# A nanobody against a helix-turn-helix transcriptional regulator

The surface covered by this nanobody, on a helix-turn-helix transcriptional regulator from Pseudomonadota, is a patch of short helices and loops. It exposes phenylalanines, prolines and aliphatic side chains, bordered by glutamates. All structures and binding outcomes described here were computed, and none was measured.

Target sequence: MHLSTSQTRALRDVMRLMADATDADALREQLALPMLDLMGADTYVSFVWNGTQQRFERVKSINISQDNLRAWDEHYRFVDPLTFPMMERRRPTVATQILRQPELMRTEFFNDFLQRDRMYWGVNVYAYAGDECVGDLRIWRQHHRGNFDSNEIEVLRMVEPALAAALARLRWQSHLAPPPAEDERAEDLLQRHARLSQREAEVAWLVACGCPDKLIAQRLSVGHPTVRFHLANAFRKFQTDNRAQLAARVQSVLDAHRRESGAAVRVQQPH

Starting nanobody: QVQLQESGGGLVQPGGSLRLSCAASGTIINIPYMGWYRQAPGKERELVASINLGDITIYAESVEGRFTISRDNVKNTLYLQMNSLKPEDTAMYYCRDMMSGSWGQGTQVTVSS

Predicted starting complex, target first:
Amino acid sequence: MHLSTSQTRALRDVMRLMADATDADALREQLALPMLDLMGADTYVSFVWNGTQQRFERVKSINISQDNLRAWDEHYRFVDPLTFPMMERRRPTVATQILRQPELMRTEFFNDFLQRDRMYWGVNVYAYAGDECVGDLRIWRQHHRGNFDSNEIEVLRMVEPALAAALARLRWQSHLAPPPAEDERAEDLLQRHARLSQREAEVAWLVACGCPDKLIAQRLSVGHPTVRFHLANAFRKFQTDNRAQLAARVQSVLDAHRRESGAAVRVQQPH
Amino acid sequence: QVQLQESGGGLVQPGGSLRLSCAASGTIINIPYMGWYRQAPGKERELVASINLGDITIYAESVEGRFTISRDNVKNTLYLQMNSLKPEDTAMYYCRDMMSGSWGQGTQVTVSS
């Protein structure tokens, strides 16, 4: 393993940040620029996994647009071929270890999400405290930089244990806050908020997830006209005119609920 | 909560085939990311194959070309077609909803001469 003088300095800075950190969210934000320098990369994304809500939240990022992050959370995370297989490996993983680059480039995930912010070569690290993922680093290069090699993987293998230890320590230090109450399912919240029927809430949720009517009909085991019937009722109850407006209203309700319940606000955190 | 029930395991000779099924039921209608895992005695549980909402499939190197993951969204059922089975494929096979983290109870596959 060979490190340049600048990489050695960046590694020292990363390690010092982790040792001195007093807040997990601040640490993930402060790591962004040193990690990009260390890895010779362009885009940084860091989430925390919420297993109860089945969502990644509390994003910290560099060089990815707010609109693209929202699109990932609302749609592309369901067709993302990389995140969950990488997460299960429990070690630094280059995207090409999961899918060869030509195969990745044929997916809507690459063409409609990754390309929008010029994310071409990627590597992820998921930090664990026991069986719980306590944070991640997702680092992407533009095409011209070339893929990550074994040298960069070895650097991340040095960083990963320290990151996991730091985030676990900081999680323990924050344990004085009461555990959040078990979060309600999105469909149940929508039923209460807009007085939707169970089927209307299920349709509204799937629309907000980007599901087309045919897939909704298949998943709910109903006919296509039945989906349109429930969708029309959801439009009326949310006072919306189309699918895009309904999806936006549903997301607004869910985001407002997260803020009121003390759950982390998903979306861009200013630096 | 999703309920997962595997079936299709059994005893087979090397070179044989099996098809595993995983029926998903409960109040969850949408399972966008599913996987098959296996655990051999004394080893850690490993991902064998996964499939997402867009039908993009991922395979472990040890099974690529021999195993095929698929699903039927109407029946809400996940499949693993296992061909050219080897003694090394002997394991308990589990279905997983990779989003919620829910597991099935498993089905045993034994490959022996």
């Amino acid at each position: 393993m060979h490190l340049s003088t600048s990489q050695t300095r960046a590694l020292r800075d990363v390690m010092r940040l982790m040792a001195d950190a007093t807040d997990a969210d601040a640490l993930r934000e402060q790591l962004a620029l040193p990690m990009l320098d260390l890895m010779g990369a362009d885009t940084y994304v860091s989430f925390v996994w919420n297993g109860t809500q089945q969502r990644f939240e509390r994003v910290k990022s560099i060089n990815i647009s707010q609109d693209n992050l929202r699109a990932w959370d609302e749609h592309y995370r369901f067709v993302d071929p990389l995140t969950f297989p990488m997460m299960e490996r429990r070690r630094p993983t280059v995207a090409t270890q999961i899918l060869r680059q030509p195969e990745l480039m044929r997916t809507e995930f690459f063409n409609d999400f990754l390309q929008r912010d010029r994310m071409y070569w990627g590597v992820n690290v998921y930090a664990y405290a026991g069986d719980e993922c306590v944070g991640d680093l997702r680092i992407w290069r533009q095409h011209h930089r070339g893929n990550f090699d074994s040298n960069e993987i070895e650097v991340l293998r040095m960083v990963e244990p320290a990151l996991a230890a730091a985030l676990a320590r900081l999680r323990w230090q924050s344990h004085l806050a009461p555990p959040p109450a078990e979060d309600e399912r999105a469909e149940d919240l929508l039923q209460r908020h807009a007085r939707l029927s169970q089927r209307e809430a299920e349709v509204a949720w799937l629309v907000a997830c980007g599901c087309p009517d045919k897939l909704i009909a298949q998943r709910l085991s109903v006919g296509h006209p039945t989906v349109r019937f429930h969708l029309a009722n959801a439009f009326r109850k949310f006072q919306t005119d189309n699918r895009a407006q309904l999806a936006a209203r549903v997301q607004s309700v869910l985001d407002a609920h997260r803020r009121e319940s003390g759950a982390a606000v998903r979306v861009q955190q200013p630096h | 909560q999703v309920q997962l029930q595997e079936s299709g395991g059994g005893l087979v000779q090397p070179g044989g085939s099996l098809r595993l099924s995983c029926a998903a039921s409960g109040t969850i209608i949408n399972i966008p990311y599913m996987g098959w895992y296996r655990q051999a005695p004394g080893k850690e549980r490993e991902l064998v194959a996964s499939i997402n909402l867009g039908d993009i499939t991922i395979y472990a190197e040890s099974v690529e070309g021999r195993f095929t993951i698929s699903r039927d969204n109407v029946k809400n059922t996940l499949y693993l077609q296992m061909n050219s089975l080897k003694p090394e494929d002997t394991a308990m096979y589990y279905c997983r909803d990779m989003m919620s983290g829910s597991w099935g109870q498993g089905t045993q596959v034994t490959v022996s001469s």

Residues are numbered sequentially along each chain, without an antibody numbering scheme. Mutations always refer to the nanobody, and each round was compared with the current lead, initially the starting design.

## Round 1: G54->D

G54, in CDR2, only grazed target V79. With aspartate there, predicted affinity was much higher, and the variant became the current lead.

D54 packed against V79, as did neighboring L53, while binder S100 lost a backbone hydrogen bond to target Q54. Replacing glycine may have added contact and steadied the loop, apparently outweighing the nearby negative charge of target E108.

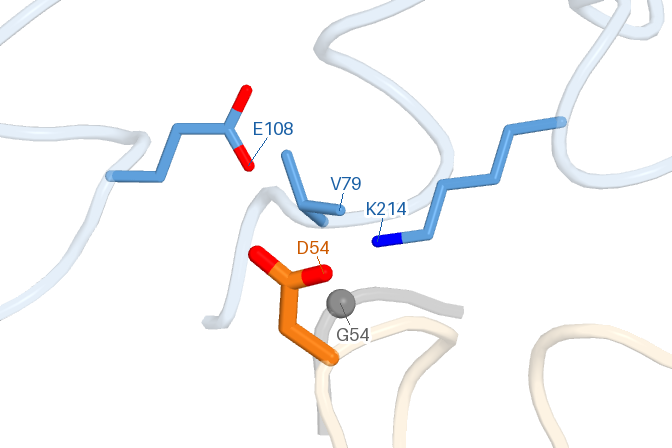
G54->D beside target V79, E108 and K214, with the old side chain gray, the new one orange and target residues blue. Dashes in these pictures mark polar contacts in a single prediction; the description keeps to bonds found in a majority of the models.

## Round 2: I29->W and I31->D

Neither CDR1 isoleucine made a lasting contact with the target. Replacing both was predicted to destabilize the complex severely, and the pair was dropped.

No reliable binding pose emerged. Lost contacts cannot explain this, although added bulk or charge may have disturbed the loop.

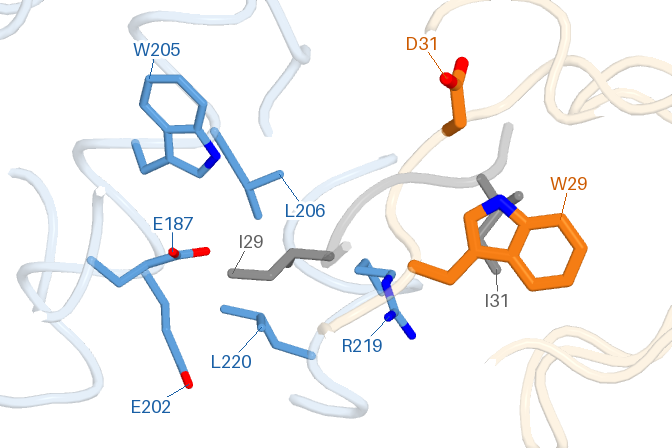
I29->W and I31->D, overlaid on the earlier pose, with target W205, L206 and R219.

## Round 3: N52->V

N52, in CDR2, packed against target V79 and hydrogen-bonded to its backbone. Valine was expected to reduce affinity and was not kept.

The nanobody shifted, leaving V52 against target P81, and binder L53 lost its packing and backbone hydrogen bond with target F78. Valine's side chain cannot form hydrogen bonds, so the loop probably lost an anchor.

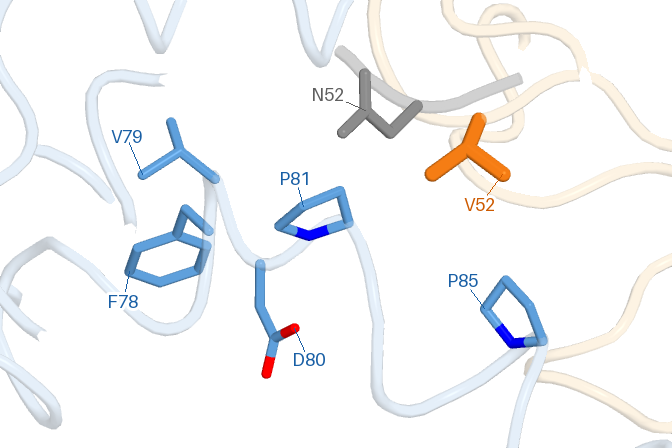
N52->V with target F78, V79, D80 and P81.

## Round 4: M99->Q

M99, in CDR3, lay against target F78 and F84. Predicted affinity was much lower with glutamine, so methionine stayed.

In a shifted pose, Q99 hydrogen-bonded to target Q54 and kept F84 but lost F78. A polar amide was probably a poor substitute for a flexible, nonpolar side chain against two aromatic rings.

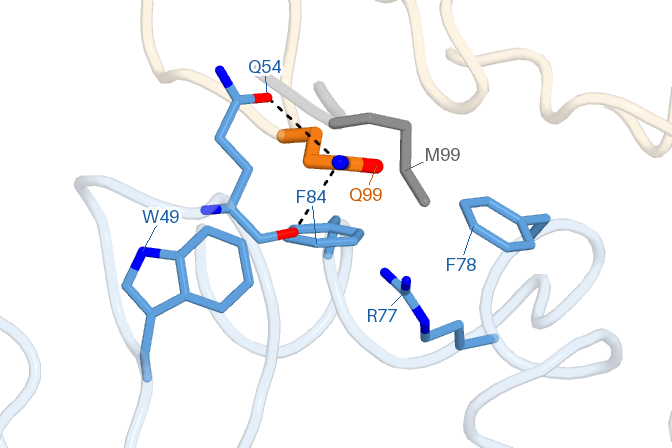
M99->Q with target Q54, F78 and F84.

## Round 5: I29->L and L53->T

I29 had no persistent contact, whereas L53, in CDR2, packed against target F78 and V79 and shared a backbone-to-backbone hydrogen bond with F78. Together the mutations were expected to reduce affinity sharply, and both were discarded.

L29 also lacked a steady partner, and binder I56 gained target L99. T53 hydrogen-bonded to the F78 backbone and touched V79 but no longer packed against F78. Losing that nonpolar contact is a plausible cause, though the mutations were not tried separately.

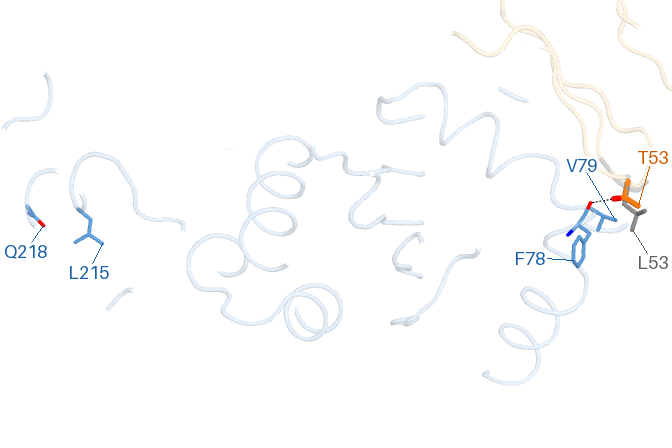
L53->T with target F78 and V79.

## Round 6: I58->Q

I58, in CDR2, rested on target P85, I98 and L99. Glutamine was predicted to destabilize the complex greatly and was rejected.

The variant could not be placed with confidence. These hydrocarbon side chains offer an amide no hydrogen-bonding partner, which likely made burying it costly.

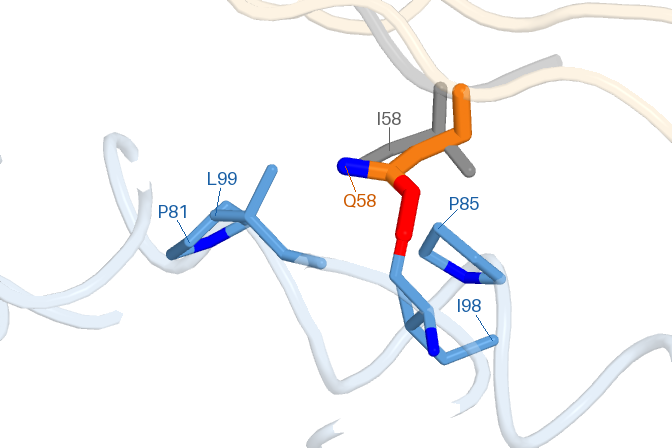
I58->Q with target P85, I98 and L99.

## Round 7: Y33->H

Y33, in CDR1, packed against target F84 and hydrogen-bonded to the backbone of D80. Histidine was expected to enhance affinity, and this variant became the current lead.

The pose adjusted so that H33 hydrogen-bonded to the backbone of target R77 and contacted both F78 and F84, while binder M99 gained target Q54. The smaller ring may have fitted the phenylalanines better while still supplying a polar group.

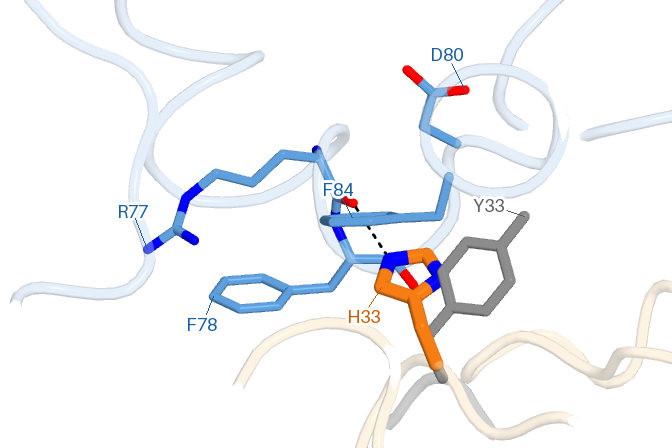
Y33->H with target R77, F78, D80 and F84, the old binder overlaid on the new pose.

## Round 8: H33->R and L53->Y

H33 engaged target R77, F78 and F84, while L53 held F78 through packing and a backbone hydrogen bond. With both replaced, predicted affinity was far lower, and the current lead was retained.

No dependable pose was found. Both replacements were larger and may have crowded F78, but neither can be singled out.

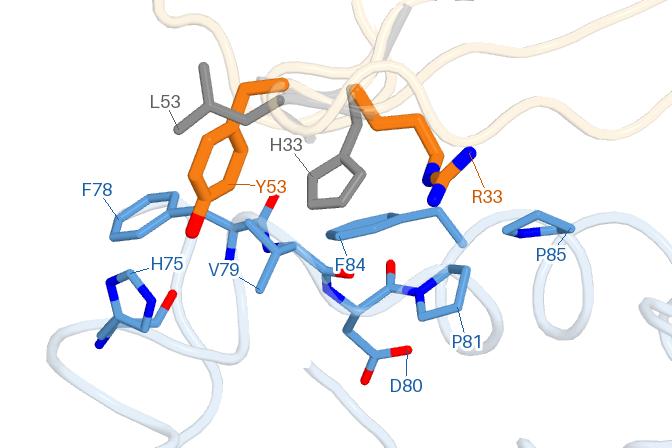
H33->R and L53->Y, overlaid on the earlier pose, with target F78, V79 and F84.

## Round 9: I56->P

I56, in CDR2, contacted target P81, L99 and T107. Proline was predicted to be strongly destabilizing to the complex and was not adopted.

The binding geometry became uncertain. Proline has less reach than isoleucine and restricts the backbone, so it may have disrupted both the packing and the loop.

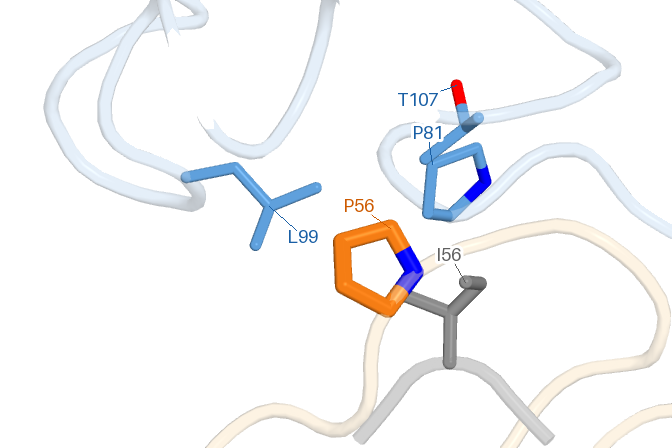
I56->P, overlaid on the earlier pose, with target P81, L99 and T107.

## Round 10: N52->R

N52 still packed against target V79 and bonded to its backbone. Arginine was expected to reduce affinity greatly, so asparagine remained.

No convincing pose resulted. Although arginine can donate hydrogen bonds, it was probably too long to reproduce this close-range interaction.

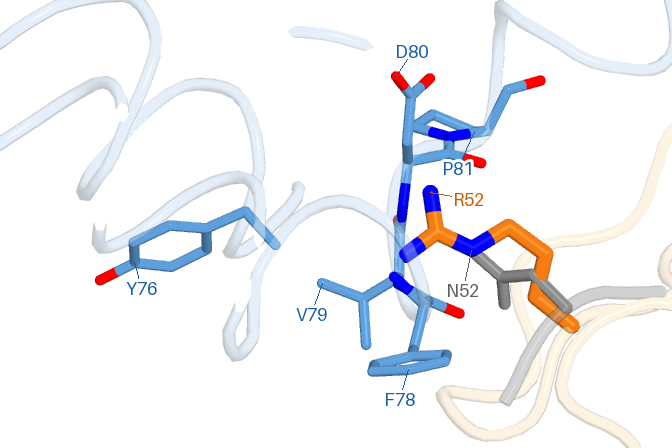
N52->R, overlaid on the earlier pose, with target F78, V79 and D80.

## Round 11: I29->E and I58->V

I29 had no steady target partner, and I58 now touched target I98 and L99. The pair was predicted to stabilize the complex, and both mutations were carried into the current lead.

E29 made no lasting contact. In a shifted pose, V58 kept I98 and L99 and added target P85. Unlike glutamine, valine preserved the nonpolar character of the site, and its smaller size may have allowed closer seating. A contribution from E29 cannot be excluded.

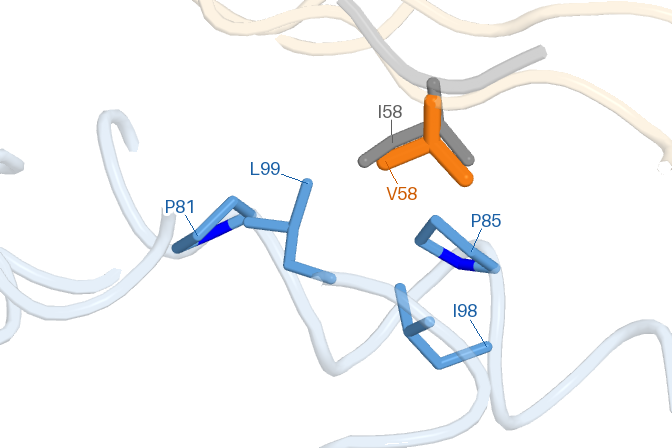
I58->V with target P85, I98 and L99.

## Round 12: N52->V and M99->Q

N52 was bonded to the backbone of target V79, and M99 lay against target Q54, F78 and F84. Predicted affinity was far lower for the double mutant, which was set aside.

It had no reliable pose. Each mutation had been unfavorable alone, and together they probably weakened the hold of both CDR2 and CDR3.

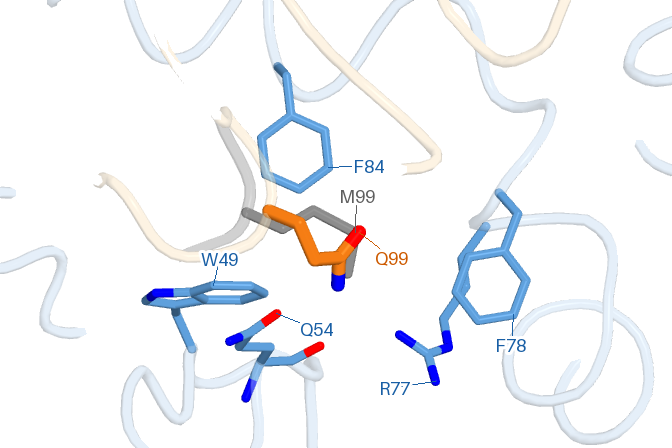
M99->Q, overlaid on the earlier pose, with target Q54, F78 and F84.

## Round 13: R96->L and S100->A

In CDR3, R96 formed a salt bridge with target E88, and S100 just brushed target Q54. Predicted affinity was essentially unchanged by the mutations, and the current lead was kept.

L96 and A100 made only marginal contact with E88 and Q54, respectively. Binder M98 gained target P85, while L53 lost its backbone hydrogen bond with F78. The salt bridge may have contributed little, as is common near solvent, or other changes may have offset its loss.

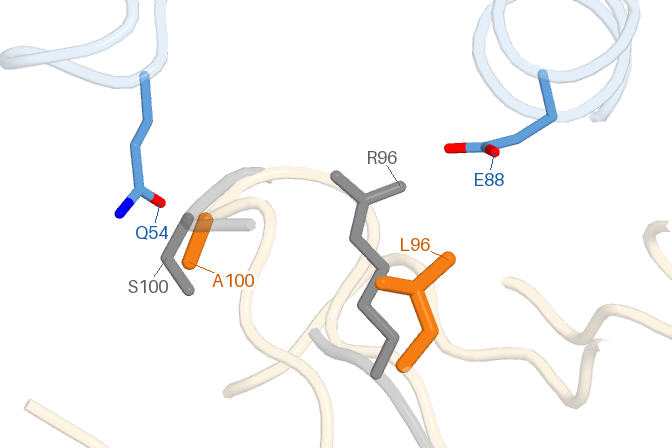
R96->L and S100->A with target Q54 and E88.

## Round 14: N52->V

This mutation, which replaced the asparagine bonded to the backbone of target V79, was now tried alone on the current lead. It was predicted to destabilize the complex severely and was rejected.

Unlike in round 3, no credible alternative pose appeared. The intervening mutations may have made the interface more dependent on the asparagine's hydrogen bond.

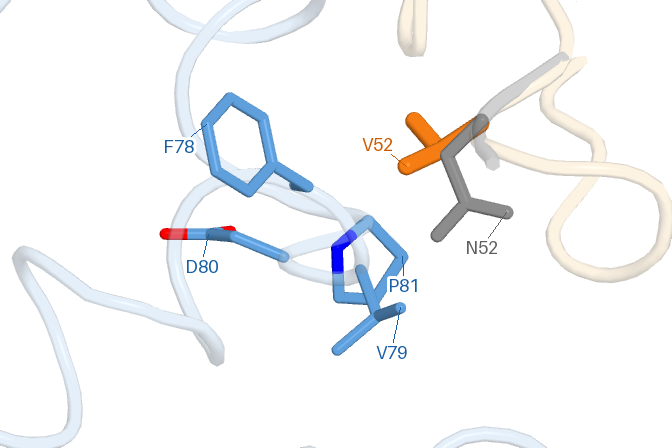
N52->V, overlaid on the earlier pose, with target F78, V79 and P81.

## What the target asks of a binder

The best design came from round 11 and carried I29->E, Y33->H, G54->D and I58->V. Its interface was confidently modelled, and its predicted affinity was much higher than that of the starting nanobody.

Final nanobody: QVQLQESGGGLVQPGGSLRLSCAASGTIENIPHMGWYRQAPGKERELVASINLDDITVYAESVEGRFTISRDNVKNTLYLQMNSLKPEDTAMYYCRDMMSGSWGQGTQVTVSS

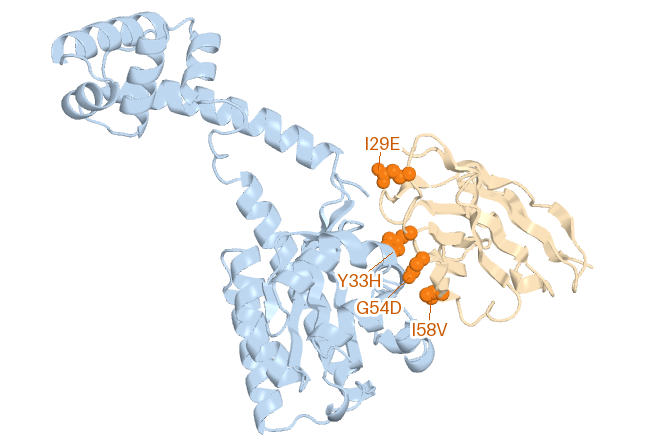
The whole final complex, with the target pale blue, the binder pale orange and side chains that differ from the start as orange spheres.

The predictions favor nonpolar packing combined with short polar side chains that reach the target's backbone. Around target F78 and F84, they favor binder H33, which also bonds to the R77 backbone, and methionine at binder position 99. Binder P32, L53 and M98 complete this packing.

In CDR2, the predictions favor asparagine at 52 for the backbone of target V79, and aspartate over glycine at 54. Aliphatic side chains suit binder position 56, against target P81 and T107, and position 58, against target P85, I98 and L99. Framework Y37 and L47 cover the edge at target E88, where the salt bridge from binder R96 appeared dispensable.

The predictions argue against valine or arginine at binder position 52, proline at 56, and glutamine at 58 or 99. With less certainty, because they came in pairs, they also disfavor arginine at 33, threonine or tyrosine at 53, and tryptophan at 29 together with aspartate at 31.